# Designing a nanobody against diphthamide biosynthesis protein 3

The target is fungal (saccharomyceta) diphthamide biosynthesis protein 3, which helps build the diphthamide modification of elongation factor 2.

Target sequence: MAENIYDEIEIEDMTYDAAVGLYHYPCPCGDRFEISLGDLRDKEDIAVCPSCSLMIRVIFEVDDLPKPESESEDAAPVAPTTAPPTAVAT

Starting nanobody (VHH): QWQLVESGGGLVQAGGSLRLSCTASGFTVSLLDNGWYRQTAGNEREWVAFINRKDRIVYADSVKGRFTISRDNAKNTVYLQMNSLKPEDTAVYYCATWDPRYAEDASWGQGTPVTVSS

The two are predicted to dock like this:
Amino acid sequence: MAENIYDEIEIEDMTYDAAVGLYHYPCPCGDRFEISLGDLRDKEDIAVCPSCSLMIRVIFEVDDLPKPESESEDAAPVAPTTAPPTAVAT
Amino acid sequence: QWQLVESGGGLVQAGGSLRLSCTASGFTVSLLDNGWYRQTAGNEREWVAFINRKDRIVYADSVKGRFTISRDNAKNTVYLQMNSLKPEDTAVYYCATWDPRYAEDASWGQGTPVTVSS
């Protein structure tokens, strides 16, 4: 019935903690709002402060999320040449 | 130069009402998030009511239906109307203003004591 959504925040303004898989945003209570990457991938968009239970809505696109492991990060193509040619023969 | 000044606190009987005011100088409250907190002796400061820059308002459960936060942008002032006061509302009340991205760096007033007698 009553919505307790304090704010709507772009995901680009949140901090991602890859070690625990959480996005954080400062809460005025002194703690931080949290939402997991897994929840975002499941299309949940409410980050909750664990200390005061305030909520914010996270504005994001699924395509902006870190990708699953096989394509995650900027896995620039490693040069196919792992060893230089030993010699160039004419 | 950035200042917040609370006023309106004092002694009131249980069931009574007070209106707290928080006037800002050096910055514009309507461009930021604003809130009221309170602190009793020996306890951490707790939030009471917030109004954000988009006029979204939230209240702590302990004050819902009794307290009302509002903002008068022309006076650069945030108010807390406290009705149906109880002795457990006795605290020092603080107003604060912050940028939502830097809420840890809030600007705080000095606090205004409120005592609700039984």
């Amino acid at each position: 019935m009553a919505e307790n959504i304090y704010d709507e925040i772009e995901i680009e303004d949140m901090t991602y903690d890859a070690a625990v898989g959480l996005y954080h945003y400062p809460c005025p209570c002194g703690d931080r709002f949290e939402i997991s990457l897994g929840d975002l991938r499941d299309k949940e968009d409410i980050a909750v402060c664990p200390s005061c239970s305030l909520m914010i809505r996270v504005i994001f696109e699924v395509d902006d999320l870190p990708k699953p492991e096989s394509e995650s990060e900027d896995a620039a193509p490693v040069a196919p040449t792992t060893a230089p040619p030993t010699a160039v023969a004419t | 130069q950035w200042q917040l000044v609370e006023s309106g606190g004092g002694l009131v009987q249980a069931g009574g009402s007070l209106r707290l005011s928080c006037t800002a100088s050096g910055f514009t409250v309507s461009l930021l998030d604003n809130g009221w907190y309170r602190q009793t002796a020996g306890n951490e400061r707790e939030w009471v009511a917030f109004i954000n820059r988009k006029d979204r308002i939230v209240y702590a459960d302990s004050v819902k239906g009794r307290f009302t936060i509002s903002r008068d942008n022309a006076k650069n002032t945030v108010y807390l109307q406290m009705n149906s006061l109880k002795p457990e509302d006795t605290a020092v009340y603080y107003c604060a203003t912050w940028d939502p991205r830097y809420a840890e760096d809030a600007s705080w007033g000095q606090g205004t004591p409120v005592t609700v007698s039984s």

The site combines an acidic stretch around target Tyr6, Asp7 and Glu8 with a largely nonpolar patch, formed by target Tyr25 to Cys29 and Cys52 to Leu54. Below, target residues are always labelled as such, and all others belong to the binder.

All structures and binding effects here are computed, not measured. Each variant is built on the running best, initially the starting nanobody.

## 1. p.Asn52Gly

The predicted effect of p.Asn52Gly on binding is a large reduction. In CDR2, Asn52 rests against target Tyr6 and hydrogen-bonds to its backbone. Glycine has no side chain for either job, and the variant finds no reliable pose, suggesting that an anchor is lost.

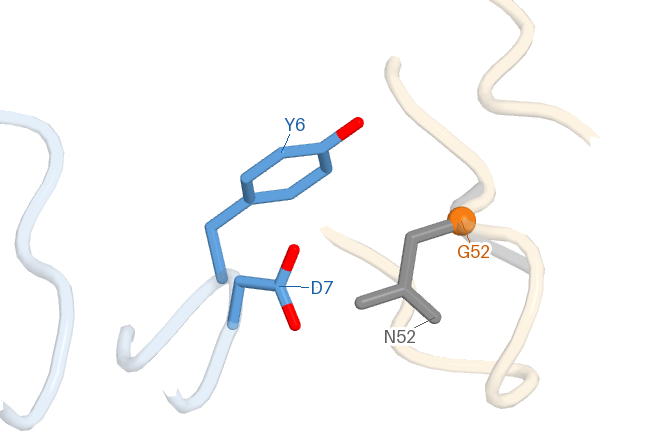
p.Asn52Gly on the earlier pose, with the old side chain gray, the new residue orange, and target Tyr6 and Asp7 blue. Dashes in these pictures mark polar contacts in a single prediction; the text counts only contacts that most of the models share.

## 2. p.Arg101Gly

The p.Arg101Gly variant is expected to bind on par with the running best and is not kept. Arg101 in CDR3 only grazes target Tyr25 and Pro26, so its side chain seems dispensable. Gly101 takes over from Pro100 in making a backbone hydrogen bond to target Tyr25.

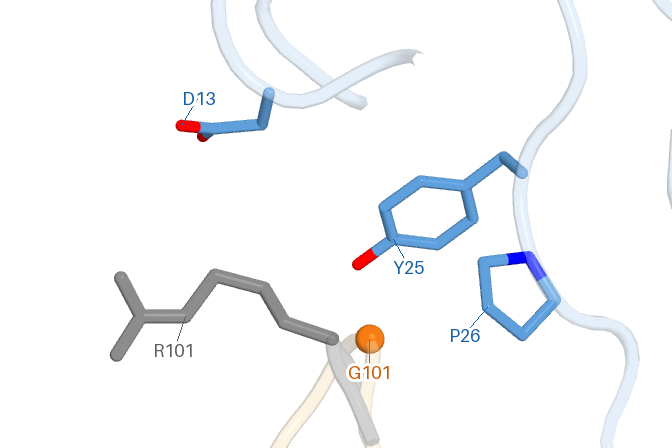
p.Arg101Gly with target Asp13, Tyr25 and Pro26.

## 3. p.Arg56Met

The p.Arg56Met variant looks like a wash in the predictions and is set aside. CDR2 trades a salt bridge to target Glu8 for methionine packing along target Ile5 to Glu8. Asn52 gains a hydrogen bond to target Asp7, and Lys54 one to the target Glu8 backbone, plausibly helping to offset the lost charge pair.

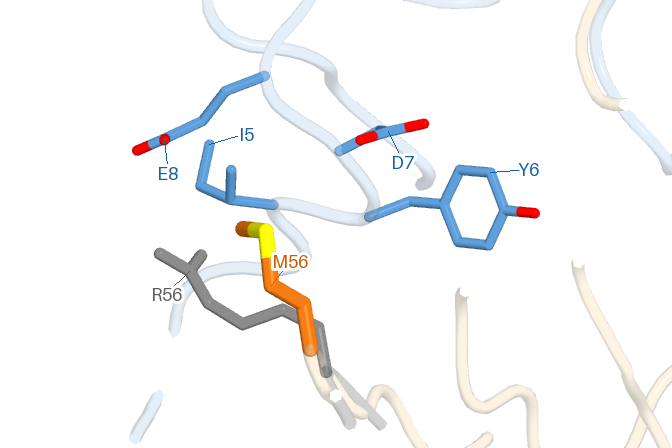
p.Arg56Met with target Ile5 to Glu8.

## 4. p.Asp33Phe/p.Arg53Trp/p.Arg101Leu

Against the running best, p.Asp33Phe/p.Arg53Trp/p.Arg101Leu ranks far lower for predicted binding. Asp33 in CDR1 hydrogen-bonds to target Tyr6, and Arg53 in CDR2 forms a salt bridge with target Asp7, while Arg101 is peripheral. No convincing complex forms with the replacements. Bulky rings may suit this polar area poorly, but no single change can be blamed.

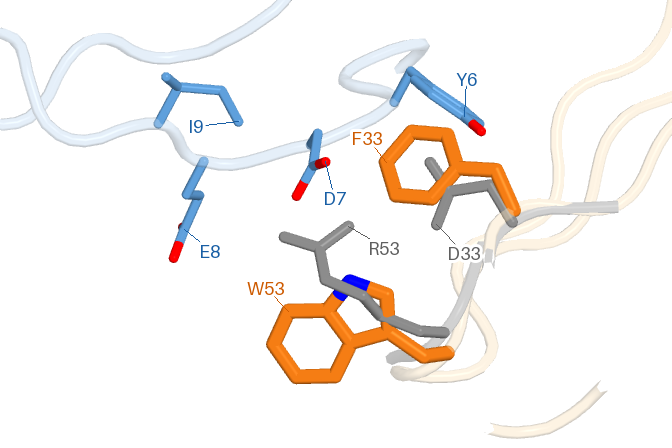
p.Asp33Phe/p.Arg53Trp on the earlier pose, with target Tyr6 to Ile9.

## 5. p.Asp33Thr/p.Phe50Ser/p.Arg56Tyr

Following p.Asp33Thr/p.Phe50Ser/p.Arg56Tyr, the binder is predicted to bind far less tightly. Phe50 in CDR2 lies against target Tyr6, Pro28 and Leu54, a surface that small, polar serine probably cannot cover. The partners of target Tyr6 and Glu8 at positions 33 and 56 also change, and without a dependable pose the causes stay entangled.

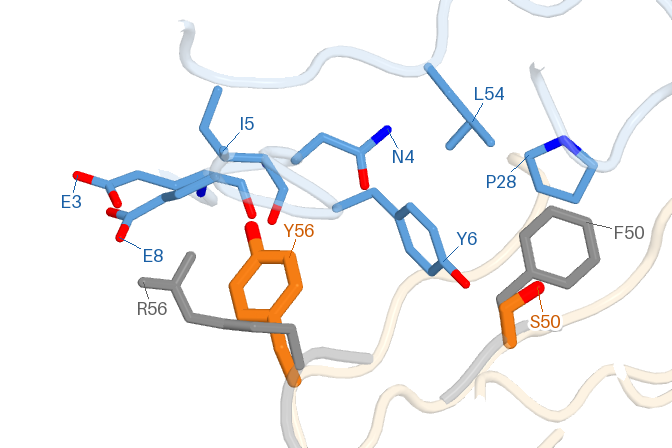
p.Phe50Ser/p.Arg56Tyr on the earlier pose, with target Tyr6, Glu8, Pro28 and Leu54.

## 6. p.Pro100Trp

With p.Pro100Trp in place, predicted binding falls. The Pro100 backbone hydrogen-bonds to target Tyr25, whereas the tryptophan variant cannot be placed with confidence. Proline may hold CDR3 in shape, or the indole may simply be too large.

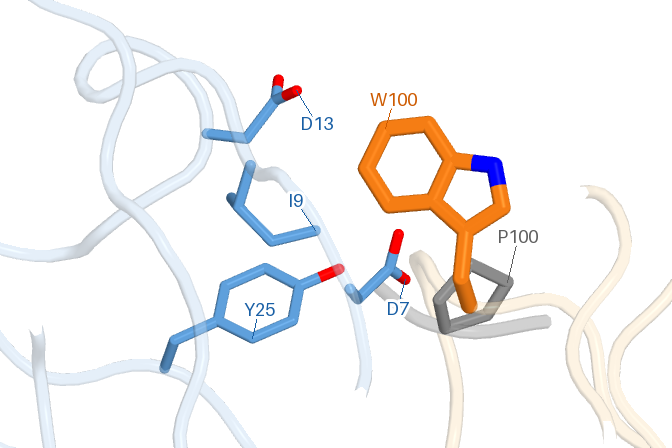
p.Pro100Trp with target Asp7, Ile9, Asp13 and Tyr25.

## 7. p.Asn52Asp

The computed effect of p.Asn52Asp is a large loss of binding, with no trustworthy pose. Aspartate matches asparagine in size but lacks its hydrogen-bond donor and brings negative charge near target Asp7. Together with the glycine result, this suggests that the contact with the target Tyr6 backbone needs the amide.

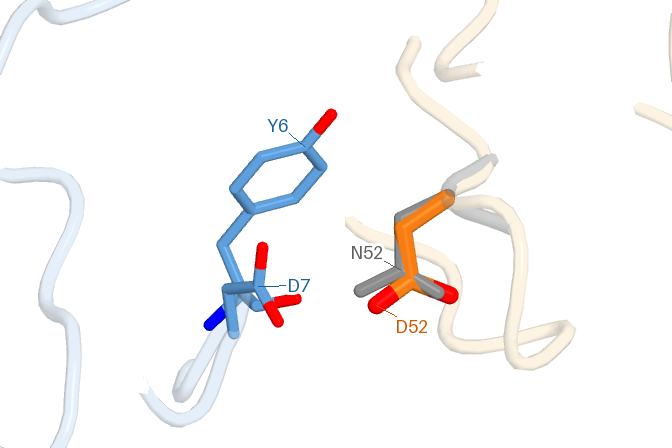
p.Asn52Asp on the earlier pose, with target Tyr6 and Asp7.

## 8. p.Asn52Gln/p.Arg53Asn/p.Pro100Ile

The p.Asn52Gln/p.Arg53Asn/p.Pro100Ile variant is expected to bind much more weakly than the running best. It lengthens the amide facing target Tyr6, removes a positive partner of target Asp7 and replaces the proline beside target Tyr25. Its placement is uncertain, and any of these changes could be responsible.

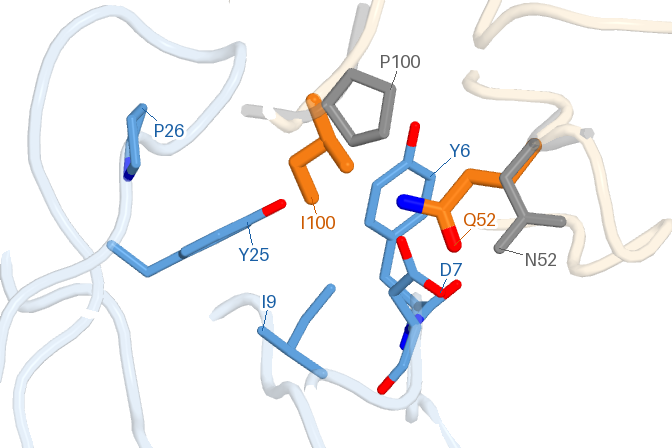
p.Asn52Gln/p.Pro100Ile on the earlier pose, with target Tyr6, Asp7 and Tyr25.

## 9. p.Arg56Met/p.Arg101Gly/p.Ala106Gln

The p.Arg56Met/p.Arg101Gly/p.Ala106Gln variant looks like an improvement in predicted binding and becomes the running best. Met56 replaces the salt bridge with packing against target Ile5, Asp7 and Glu8, and the Gly101 backbone bonds to target Tyr25 in place of Pro100. In CDR3, Gln106 brushes target Pro28, where alanine has no lasting contact.

Asn52 and Lys54 gain the hydrogen bonds seen in variant 3, and Val58 reaches target Ile5, although framework Trp47 leaves target Cys52. The first two changes are each neutral alone and the third is never isolated, so the gain could come from glutamine or from the combination.

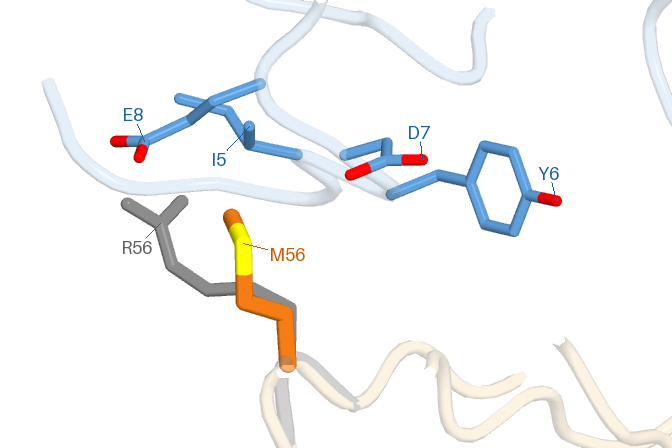
p.Arg56Met with target Ile5 to Glu8, the old binder laid onto the new pose.

## 10. p.Asp33Asn

Benchmarked against the running best, p.Asp33Asn ranks about equally for predicted binding and is not adopted. Asparagine keeps the hydrogen bond to target Tyr6 and removes a like charge near target Asp7, but loses packing against the tyrosine. These effects may be small, or may cancel.

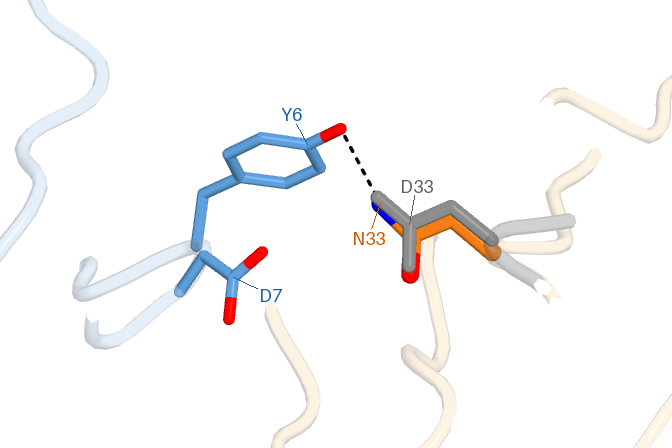
p.Asp33Asn with target Tyr6 and Asp7.

## 11. p.Asp33Asn/p.Lys54Asp/p.Glu104Asp

Following p.Asp33Asn/p.Lys54Asp/p.Glu104Asp, modelled binding is far weaker, and no clear pose emerges. In the running best, Lys54 bonds to the target Glu8 backbone and Glu104 in CDR3 leans on target Pro26. Reversing the lysine's charge beside an acidic stretch is a likely cause, though that change is not tried alone.

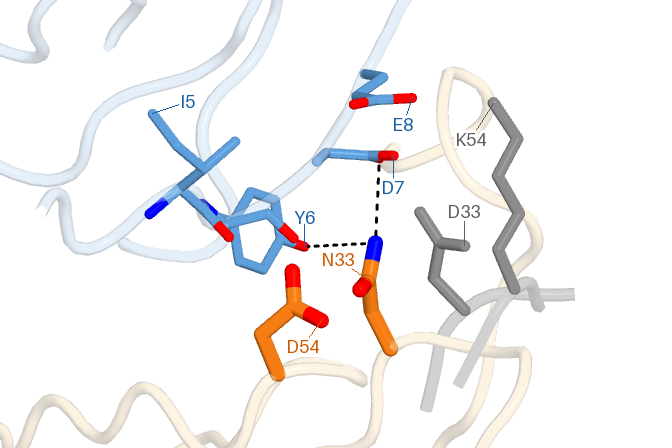
p.Asp33Asn/p.Lys54Asp with target Ile5 to Glu8.

## 12. p.Trp98Tyr

With p.Trp98Tyr in place, computed binding drops. Both side chains at this CDR3 position hydrogen-bond to target Tyr6 and pack against target Tyr6 and Pro28, so the contacts do not explain the loss. The larger indole may fill the space better.

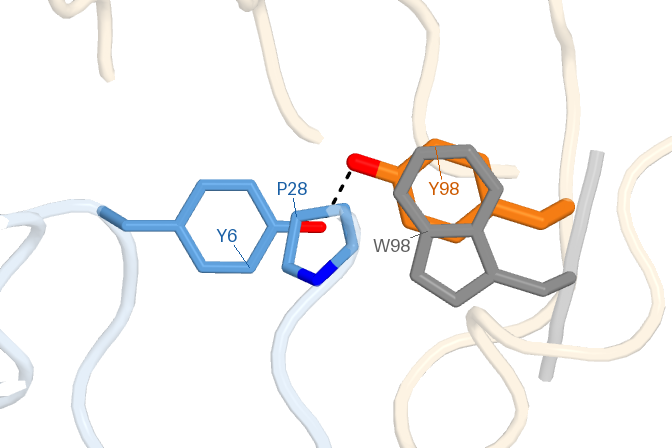
p.Trp98Tyr with target Tyr6 and Pro28.

## 13. p.Phe27Ile

The predicted effect of p.Phe27Ile is neutral, and phenylalanine stays. Neither side chain at this CDR1 position holds a persistent contact with the target, which fits the result.

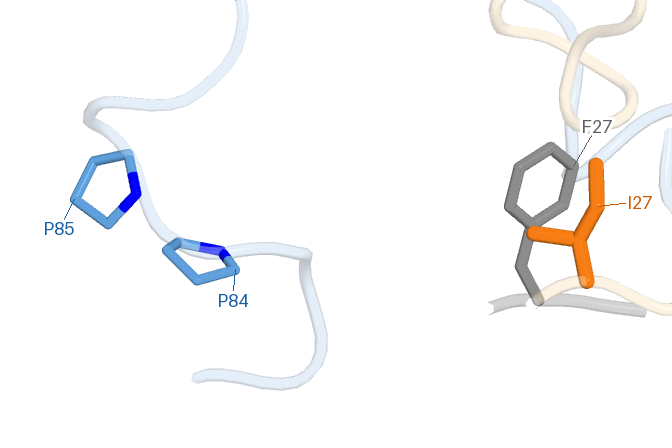
p.Phe27Ile with target Pro84 and Pro85.

## 14. p.Phe50Ile

The p.Phe50Ile variant is expected to bind more strongly and becomes the running best. Isoleucine keeps the packing against target Tyr6 and Pro28 but gives up target Leu54. Meanwhile, Trp47 meets target Cys29 and Asn52 settles against target Tyr6. A smaller side chain that is still hydrophobic may let its neighbours sit closer.

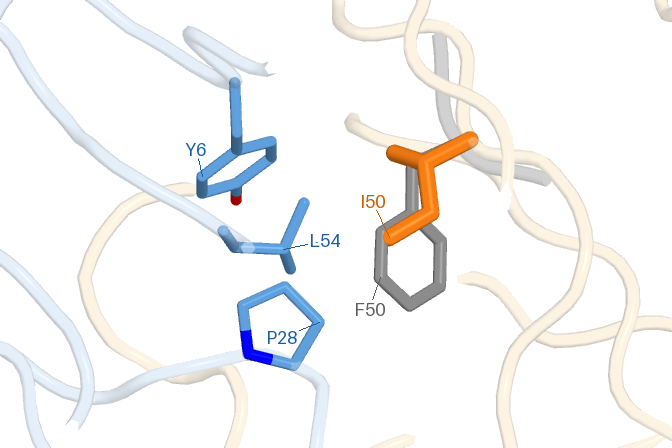
p.Phe50Ile with target Tyr6, Pro28 and Leu54.

## 15. p.Asp33Tyr

The p.Asp33Tyr variant looks like a step backward in predicted binding. Tyrosine packs against target Tyr6 and Asp7, but the hydrogen bond moves from the former to the latter. Asn52 loses its packing against target Tyr6, and Lys54 its bond to the target Glu8 backbone, suggesting that the ring crowds CDR2.

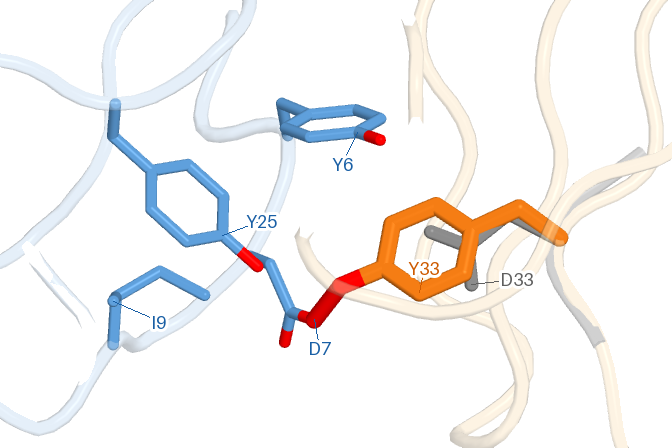
p.Asp33Tyr with target Tyr6, Asp7, Ile9 and Tyr25.

## 16. p.Gly101Asp

Compared with the running best, p.Gly101Asp ranks lower for computed binding. The backbone bond to target Tyr25 persists, and both the new side chain and the Pro100 backbone add hydrogen bonds to that residue, so the contacts alone do not account for the drop. Placing a carboxylate near target Asp13 may cost more than those bonds return.

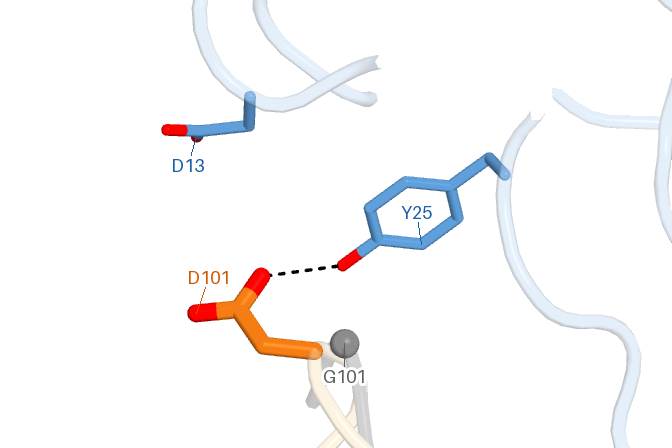
p.Gly101Asp with target Asp13 and Tyr25, the old binder laid onto the new pose.

## 17. p.Asp99Ser

Following p.Asp99Ser, the binder is predicted to bind more tightly, making this the running best. Neither residue steadily touches the target, so no direct contact explains the gain. Serine may favor a useful CDR3 shape or ease long-range repulsion from the acidic target.

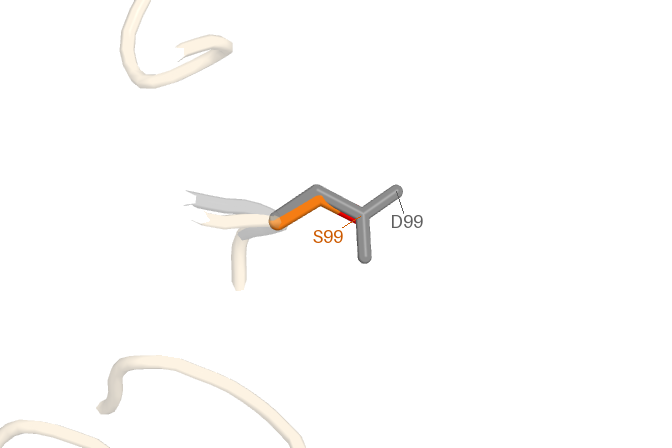
p.Asp99Ser, with no target residue near enough to draw.

## 18. p.Tyr59Phe

With p.Tyr59Phe in place, predicted binding stays level, and tyrosine is retained. This CDR2 position hydrogen-bonds to target Asn4 through its own backbone, so the bond survives removal of the hydroxyl.

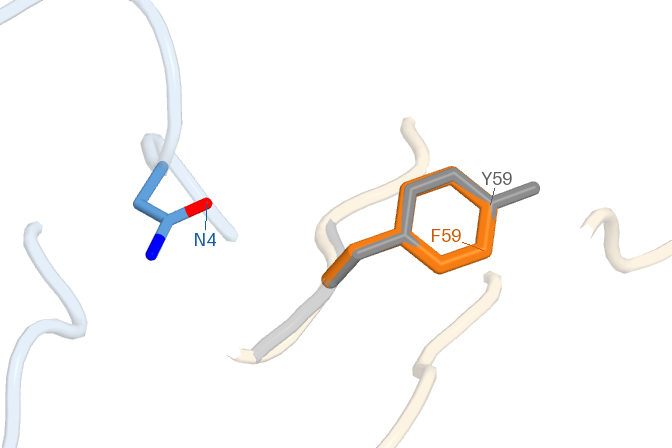
p.Tyr59Phe with target Asn4.

## 19. p.Asp33Asn/p.Ile50Phe/p.Glu104Asp

The modelled effect of p.Asp33Asn/p.Ile50Phe/p.Glu104Asp on binding is a reduction. Asn33 keeps only its hydrogen bond to target Tyr6, and the shorter Asp104 scarcely reaches target Pro26. Phe50 regains target Leu54, but the Trp47 and Asn52 contacts gained in variant 14 vanish, as does a salt bridge from Lys54 to target Asp7. Undoing that earlier improvement probably contributes, though the other changes may too.

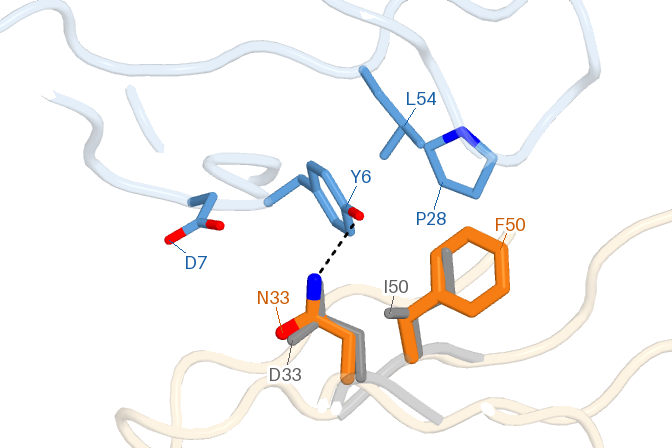
p.Asp33Asn/p.Ile50Phe with target Tyr6, Asp7, Pro28 and Leu54.

## The resulting design

The overall best is variant 17, which carries p.Phe50Ile/p.Arg56Met/p.Asp99Ser/p.Arg101Gly/p.Ala106Gln. It is predicted to bind far better than the starting nanobody, with moderate confidence in the modelled interface.

Final sequence: QWQLVESGGGLVQAGGSLRLSCTASGFTVSLLDNGWYRQTAGNEREWVAIINRKDMIVYADSVKGRFTISRDNAKNTVYLQMNSLKPEDTAVYYCATWSPGYAEDQSWGQGTPVTVSS

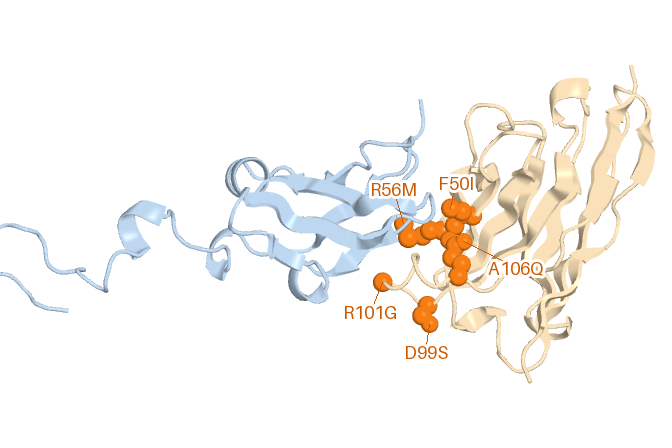
The final complex, with the target pale blue, the binder pale orange and side chains that differ from the start as orange spheres.

## What this target wants

The predictions favor a binder that surrounds target Tyr6 and Pro28. Both are contacted by position 98, where tryptophan beats tyrosine, and position 50, where isoleucine beats phenylalanine. Position 52 favors the asparagine amide, and position 33 a small hydrogen-bonding residue, either aspartate or asparagine. Around this core, Trp47 and Val58 supply nonpolar packing, while Tyr37 and Gln106 bond to the target Pro28 backbone.

Along the acidic stretch, the favored design keeps Arg53 and Lys54 positive beside target Asp7, while methionine serves as well as arginine at position 56. In CDR3, it combines uncharged Ser99 with Pro100 and Gly101.

The predictions argue against replacing Asn52, putting large rings at position 33 or 100, and placing aspartate at 99, 101 or, less certainly, 54. Against this acidic surface, added negative charge can be unfavorable even when it brings new hydrogen bonds.